A binder for this site on a DNA-binding protein from Dyadobacter (UPF0278 family, possibly a single domain) faces a mixed chemical problem. The target's helices expose aliphatic and aromatic side chains alongside acids and amides. Covering the greasy parts risks burying polar groups, which then need partners to replace the water they lose.

Target sequence: MDQLDSFDRDIHSMTGFIENIENALALLSLDCNADPAVYAELVRNKMDYAGLLEDVKKKREAYIVSRQQNATGKATAATKKEYDRRNKAYLSTRSNYLKPGDN

Starting nanobody, numbered sequentially along its chain: QVQLQESGGGLVQAGGSLRLSCAASRSISGIHSMNWYRQPPGMQRELVATIKAFGLTDYADSVKGRFTISRDRARNTVYLQMNSLKPEDTGVYYCNARRITLKTVRVEEYWGQGTQVTVSS

Co-folded model of the target and the binder:
């Protein structure tokens, strides 16, 4: 699996999940019997997932830069070691993600 | 109906470690969060750790750096690794699953029966 494809799939899934939360918040805003605690929970979750989405986008950009440096032969031992460390950590964390299935 | 079953509790010396497991009876599609709570003797139940979508985690301040929540999707199991245990960590630990169906904004919550953790000084 190409690492860039993995980033793009995760970004797509996270974006969709955030949109689903926004739609749920819109439904709650129109419901005079909505539980304010659930609304607050979804707002907090939207903020948390938006932060995570931004972090993943930054990691994707860092990966592209590192890949370009390796391709031009400018890679250093430190750069390659950091790339390998981040890739291993990302794949481990990704395997623990809760799928946004039928949420 | 989904059942949650905790295991891994017991008696341990201060400074020791335990790993709690919470097995779900079936895959819960769309689980919003899996949580660990604890109830110390004579006190109210308190949230200890949570794991949400995309691997987001959060912890009570009292356990940050010592406890780690994780999930194995293939086994429908959530873990709580508890290191550097202290006597104040003593209590009954409960697993909790919280599903919010976003299309209908329907909330479902499931609880385990609990597992005892006792940390001796």

All structures and binding effects described here come from computation, not from experiments. Every mutation is in the nanobody, and each step is made on, and compared with, the best design so far.

## Step 1: Three changes in CDR1

Gly30→Thr + Ile31→Val + His32→Tyr leaves predicted affinity about the same. Positions 30 and 31 make no steady target contact before or after, and Tyr32 loses the histidine's faint touch on target Tyr49. With so little at stake at the interface, the starting design stays.

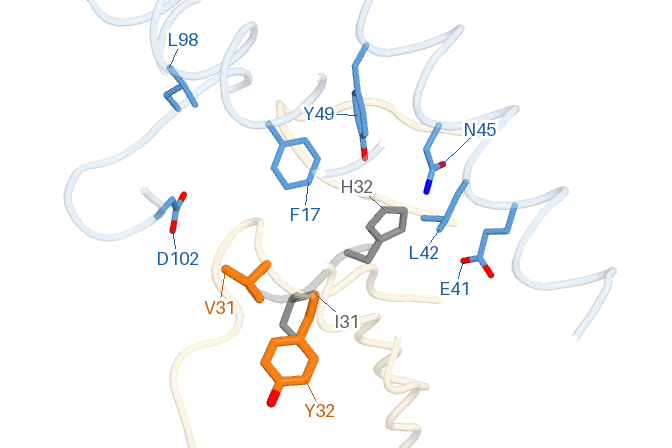
His32→Tyr and Ile31→Val near target Phe17, Asn45 and Tyr49, with old side chains in gray, new ones in orange and the target in blue. In every panel, a dashed line is a polar contact in that particular model; some don't hold up in repeat predictions, and the text doesn't count them.

## Step 2: Proline and two polar residues

Ile31→Pro + Ala53→Asn + Gly55→Asp is predicted to bind more tightly. In a shifted pose, Pro31 reaches target Phe17, and Asp55 lies against target Asn96 and Lys99. In CDR2, Asn53 keeps alanine's packing on target Phe17 and Tyr49 and its backbone hydrogen bond to Tyr49, then adds a second bond to that tyrosine. Any of these gains could contribute, and all three mutations carry forward.

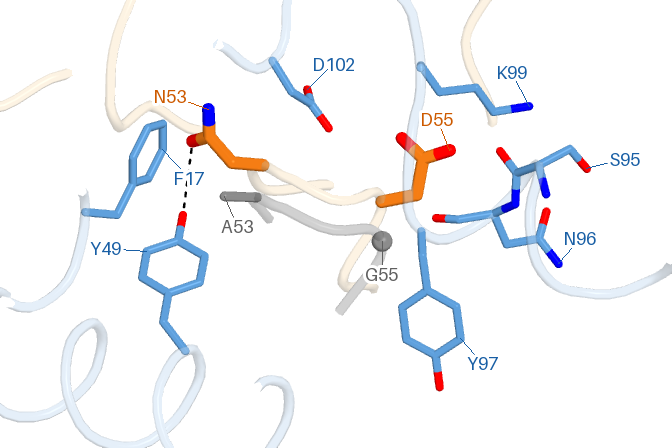
Ala53→Asn and Gly55→Asp beside target Phe17, Tyr49, Asn96 and Lys99.

## Step 3: Branched side chains

With Ile28→Leu + Ile100→Thr + Val105→Leu, the design scores about level and is not adopted. Position 28 stays off the target. In CDR3, the smaller Thr100 keeps target Leu42 but loses Val38 and Glu41, while Leu105 keeps target Ala24 and Leu28 but loses Leu27. New packing elsewhere, including Pro31 on target Ile21, may compensate.

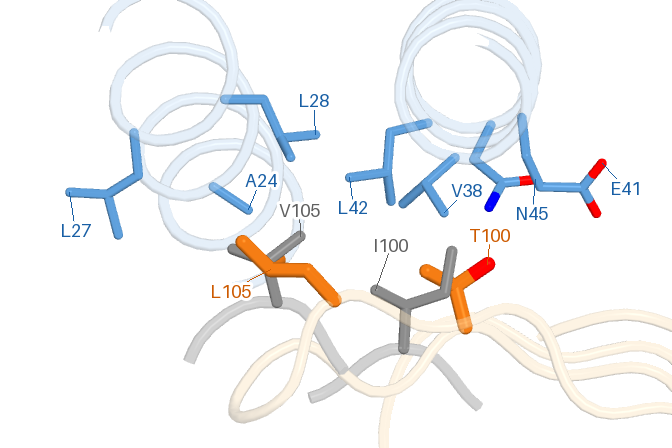
Val105→Leu and Ile100→Thr with target Ala24, Leu28, Val38 and Leu42.

## Step 4: Positions 53, 98 and 100

Asn53→Asp + Arg98→Lys + Ile100→Val scores far below the best design so far. No reliable pose emerges, so only the old contacts offer clues. Aspartate puts a charge where Asn53 sat against two target aromatic rings, lysine may not reproduce Arg98's salt bridge to target Glu41, and valine shortens a packing side chain.

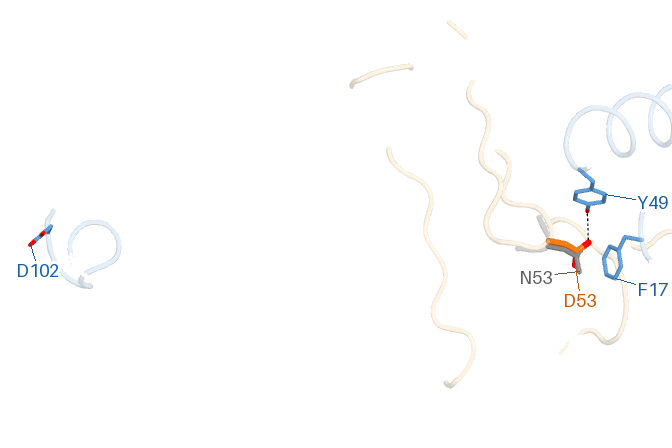
Asn53→Asp near target Phe17 and Tyr49.

## Step 5: Two lysines and an aspartate

Lys52→Gly + Asp55→Ser + Lys103→Pro is predicted to destabilize the complex severely, leaving the binder's placement uncertain. Lys52 had formed a salt bridge to target Asp48 and a hydrogen bond to target Asn45, which glycine has no side chain to supply. That is a plausible cause, although Asp55's packing is also at risk and proline could distort CDR3.

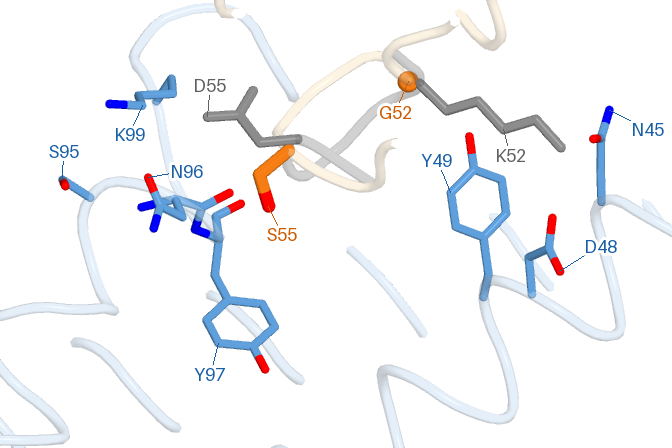
Asp55→Ser and Lys52→Gly, laid onto the earlier design's pose, near target Asn45, Asp48 and Asn96.

## Step 6: A ring at position 55

Predicted affinity is lower for Gly30→Asn + Asp55→Tyr + Leu56→Ile. Asn30 only grazes the end of the target chain, Tyr55 finds no lasting contact, and Ile56 loses target Tyr49. The binder shifts, and Asn53 gives up its aromatic packing and its added hydrogen bond, suggesting that CDR2 residues depend on their neighbours for positioning.

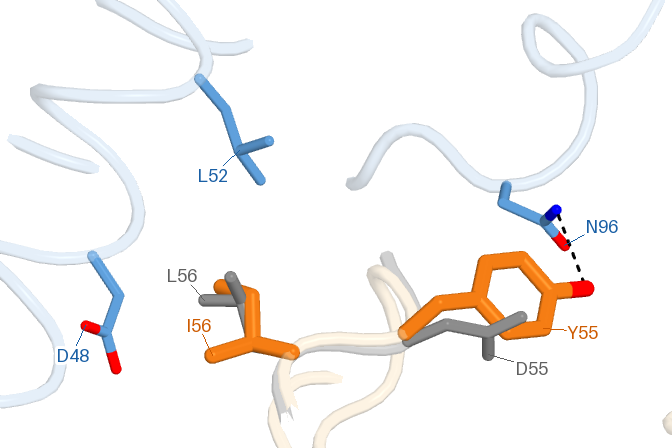
Asp55→Tyr and Leu56→Ile near target Asp48, Leu52 and Asn96, with the old binder laid onto the new pose.

## Step 7: Rearranging charge

Pro31→Glu + Arg98→Leu + Val105→Tyr is predicted to bind more weakly. Glu31 gains hydrogen bonds to target Asn45 and Tyr49, but Leu98 loses the salt bridge to target Glu41, and Tyr105 keeps only target Leu28 from valine's hydrophobic patch. The new bonds may not repay those losses and the cost of stripping water from a carboxylate.

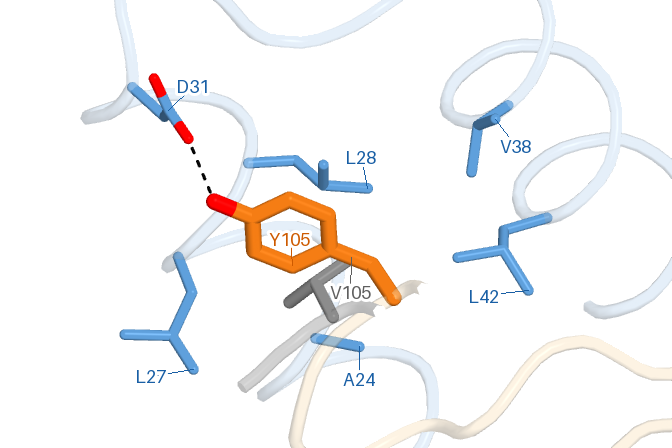
Val105→Tyr beside target Ala24, Leu27 and Leu28.

## Step 8: Longer aliphatics in CDR3

Asp58→Asn + Val105→Leu + Val107→Ile makes no clear difference to the prediction and is set aside. Position 58 remains out of contact, Leu105 again lets go of target Leu27, and Ile107 turns a faint touch into packing on target Ala37 and Val38. As in step 3, Lys52 loses its hydrogen bond to target Asn45, so that bond appears expendable.

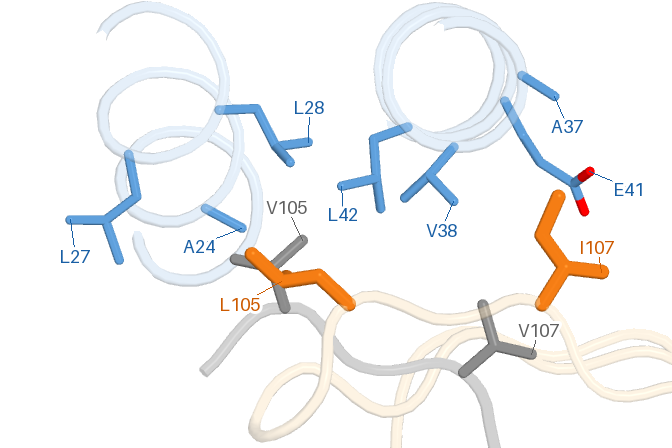
Val105→Leu and Val107→Ile with target Ala24, Leu28, Ala37 and Val38.

## Step 9: Aromatics in CDR3

Ile100→Asn + Leu102→Tyr + Val105→Phe brings a large drop in predicted affinity. Asn100 retains only target Leu42, much as threonine did without penalty. Tyr102 keeps target Asn20, Ile21 and Ala24 and adds Leu42, while Phe105 keeps all of valine's partners. These contacts don't explain the drop, though the altered pose hints that the rings fit poorly.

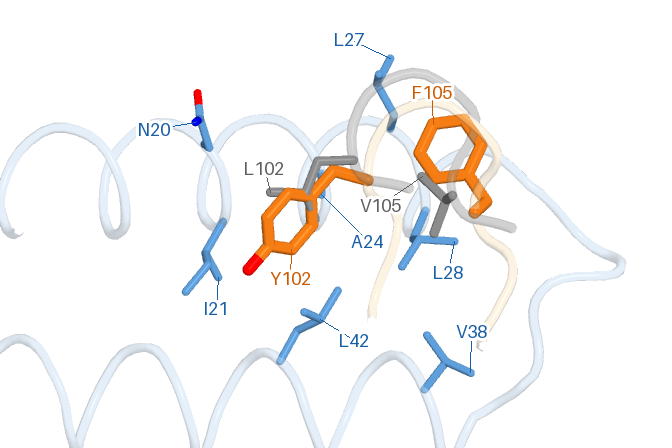
Leu102→Tyr and Val105→Phe against target Asn20, Ile21, Ala24 and Leu28.

## Step 10: Proline in CDR2

The combination Asn53→Pro + Lys103→Glu + Val105→Leu scores far lower. Pro53 still rests on target Phe17 and Tyr49, but both hydrogen bonds to Tyr49 vanish, and proline has no NH group to donate one. Since Leu105 was tolerated earlier and Lys103 hardly met the target, position 53 is the likeliest cause, though the charge reversal could also matter.

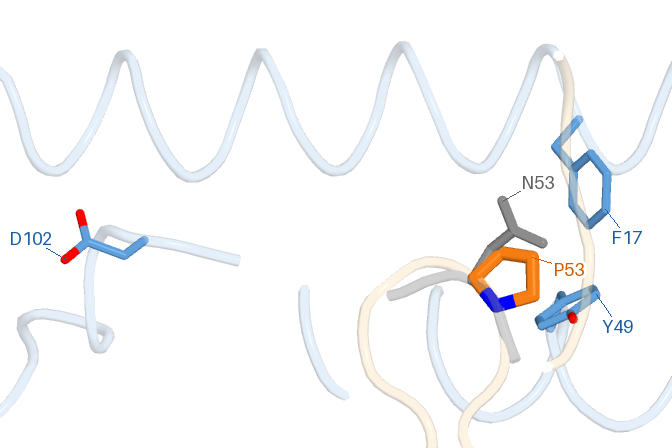
Asn53→Pro beside target Phe17 and Tyr49.

## Step 11: Reshaping the CDR2 tip

Phe54→Ile + Asp55→Ser + Leu56→Ile is predicted to destabilize the complex. Phe54 had spanned a broad target surface including Met14, Phe17, Tyr49 and Leu52. In the shifted pose, Ile54 keeps only Leu52 of these and picks up target Asp48 and Tyr97. Ser55 just brushes target Asn96, and Ile56 retains only target Asp48. The smaller tip probably leaves aromatic surface uncovered.

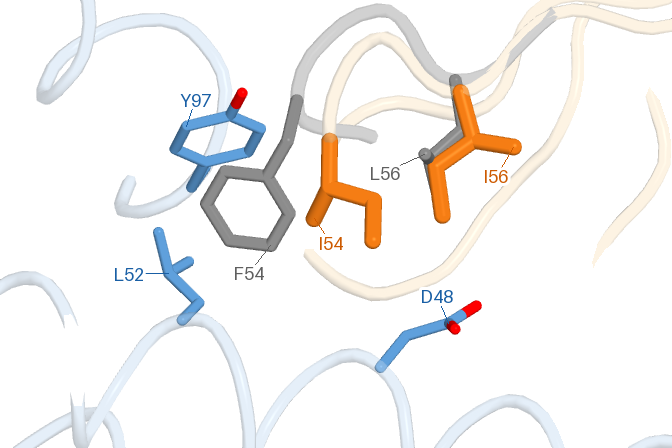
Phe54→Ile and Leu56→Ile near target Asp48, Leu52 and Tyr97, with the old binder laid onto the new pose.

## Step 12: Positions 54, 56 and 98

Predicted binding is much weaker with Phe54→Asn + Leu56→Val + Arg98→Tyr, and no dependable pose is found. The variant replaces a broadly packed ring with a small amide, shortens the leucine beside it, and removes the positive partner of target Glu41. Each could be costly, but their shares can't be separated.

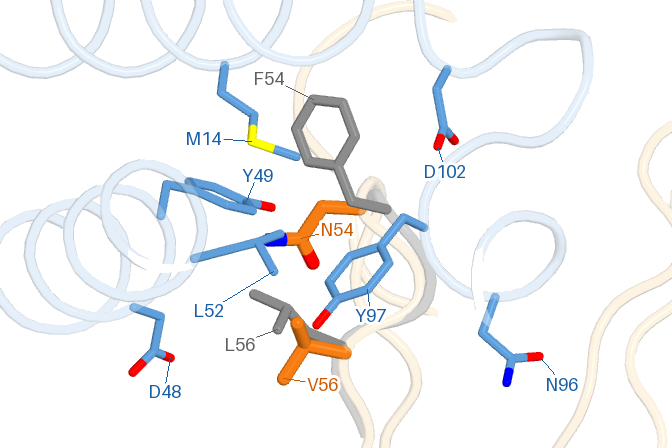
Phe54→Asn and Leu56→Val, laid onto the earlier design's pose, near target Met14, Tyr49 and Leu52.

## Step 13: Moving polarity between loops

Asn53→Leu + Leu102→Ser + Val105→Phe falls far below the best design so far in predicted affinity. The pose moves, and Leu53 keeps the aromatic packing but neither hydrogen bond to target Tyr49. Ser102 loses target Asn20, Ile21 and Ala24, while Phe105 preserves valine's contacts. This exchange seems to mismatch both sites, putting hydrocarbon by a hydroxyl and a hydroxyl by hydrocarbon.

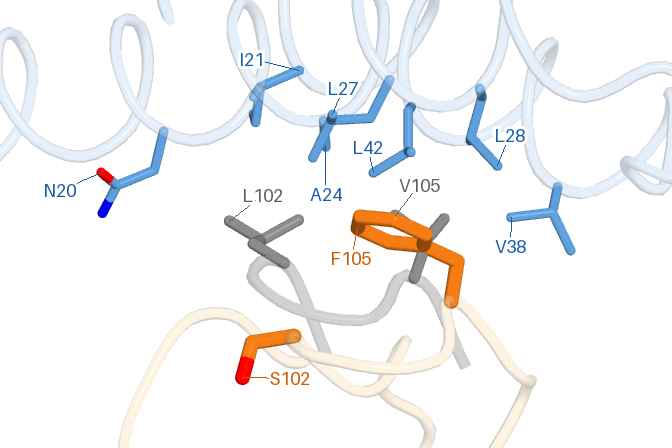
Val105→Phe and Leu102→Ser with target Asn20, Ile21, Ala24 and Leu28.

## Step 14: Two rings and an amide

For Pro31→Trp + Leu56→Tyr + Leu102→Gln, the model predicts far weaker binding and cannot settle on a pose. The large rings might crowd the spaces that Pro31 and Leu56 occupied beside target Phe17 and Tyr49. Glutamine also brings a polar group to the largely nonpolar patch at target Ile21 and Ala24.

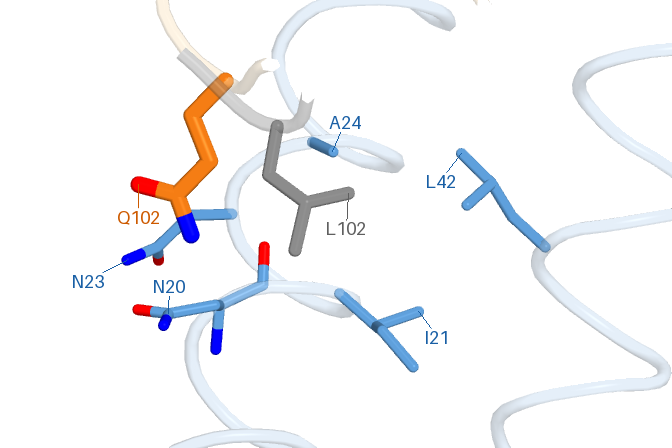
Leu102→Gln near target Asn20, Ile21 and Ala24.

## Step 15: Valine, arginine and asparagine

Pro31→Val + Lys52→Arg + Asp55→Asn is predicted to stabilize the complex. Val31 keeps target Phe17 and adds Ile21, Leu42 and Asn45. The same valine made no steady contact in step 1, so its value probably depends on the surrounding loops. Arg52 preserves lysine's links to target Asn45 and Asp48, and Asn55 trades contact with target Lys99 for a hydrogen bond to the backbone of target Asn96. The three are kept together.

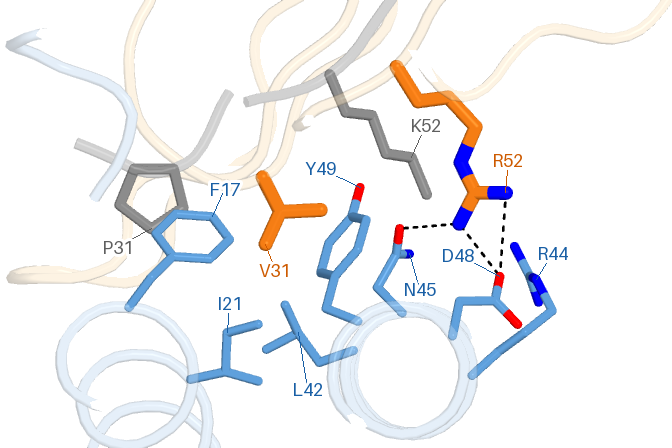
Lys52→Arg and Pro31→Val with target Phe17, Ile21, Leu42, Asn45 and Asp48.

## Step 16: Larger side chains

Asn53→Arg + Ile100→Trp + Leu102→Tyr scores far below the best design so far. Arg53 reaches target Asp102 but bonds to target Tyr49 only through the backbone. Trp100 adds a hydrogen bond to target Glu41, and Tyr102 adds target Ala24. Meanwhile, Val31 loses target Phe17, Ile21 and Leu42 as the binder's His32 moves into contact. The extra bulk may disrupt a closer fit.

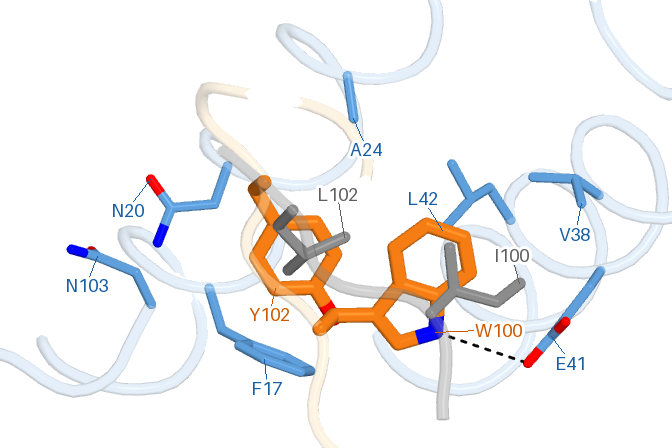
Leu102→Tyr and Ile100→Trp beside target Phe17, Ala24, Glu41 and Leu42.

## What this target wants

The best design overall comes from step 15. It differs from the start by Ile31→Val + Lys52→Arg + Ala53→Asn + Gly55→Asn and is predicted to bind far more tightly, with a confidently modelled interface.

Final sequence: QVQLQESGGGLVQAGGSLRLSCAASRSISGVHSMNWYRQPPGMQRELVATIRNFNLTDYADSVKGRFTISRDRARNTVYLQMNSLKPEDTGVYYCNARRITLKTVRVEEYWGQGTQVTVSS

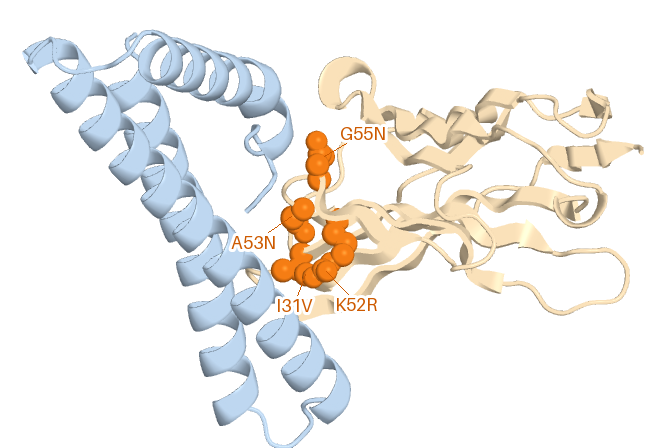
The whole final complex, with the target in pale blue, the binder in pale orange and the side chains that differ from the start as orange spheres.

In CDR2, the predictions favor a hydrophobic tip with polar support. Phe54 and Leu56 cover the surface around target Tyr49 and Leu52, while the compact amides Asn53 and Asn55 hydrogen-bond to target Tyr49 and the backbone of target Asn96. Positive side chains suit the target's acids, with Arg52 meeting Asp48, Arg98 meeting Glu41 and framework Arg73 meeting Asp102.

Elsewhere, they favor moderately sized aliphatics. Val31 and Leu102 share target Phe17 and Ile21, Ile100 and Val107 meet target Val38, and Val105 covers target Ala24, Leu27 and Leu28. Thr100, Leu105 and Ile107 were tolerated in the combinations tried.

The predictions argue against removing the salt bridges, shrinking Phe54, replacing Asn53, Leu56 or Leu102, and forcing large rings into the aliphatic positions. Because mutations always came in groups, these are patterns across variants, and no single residue's contribution is established.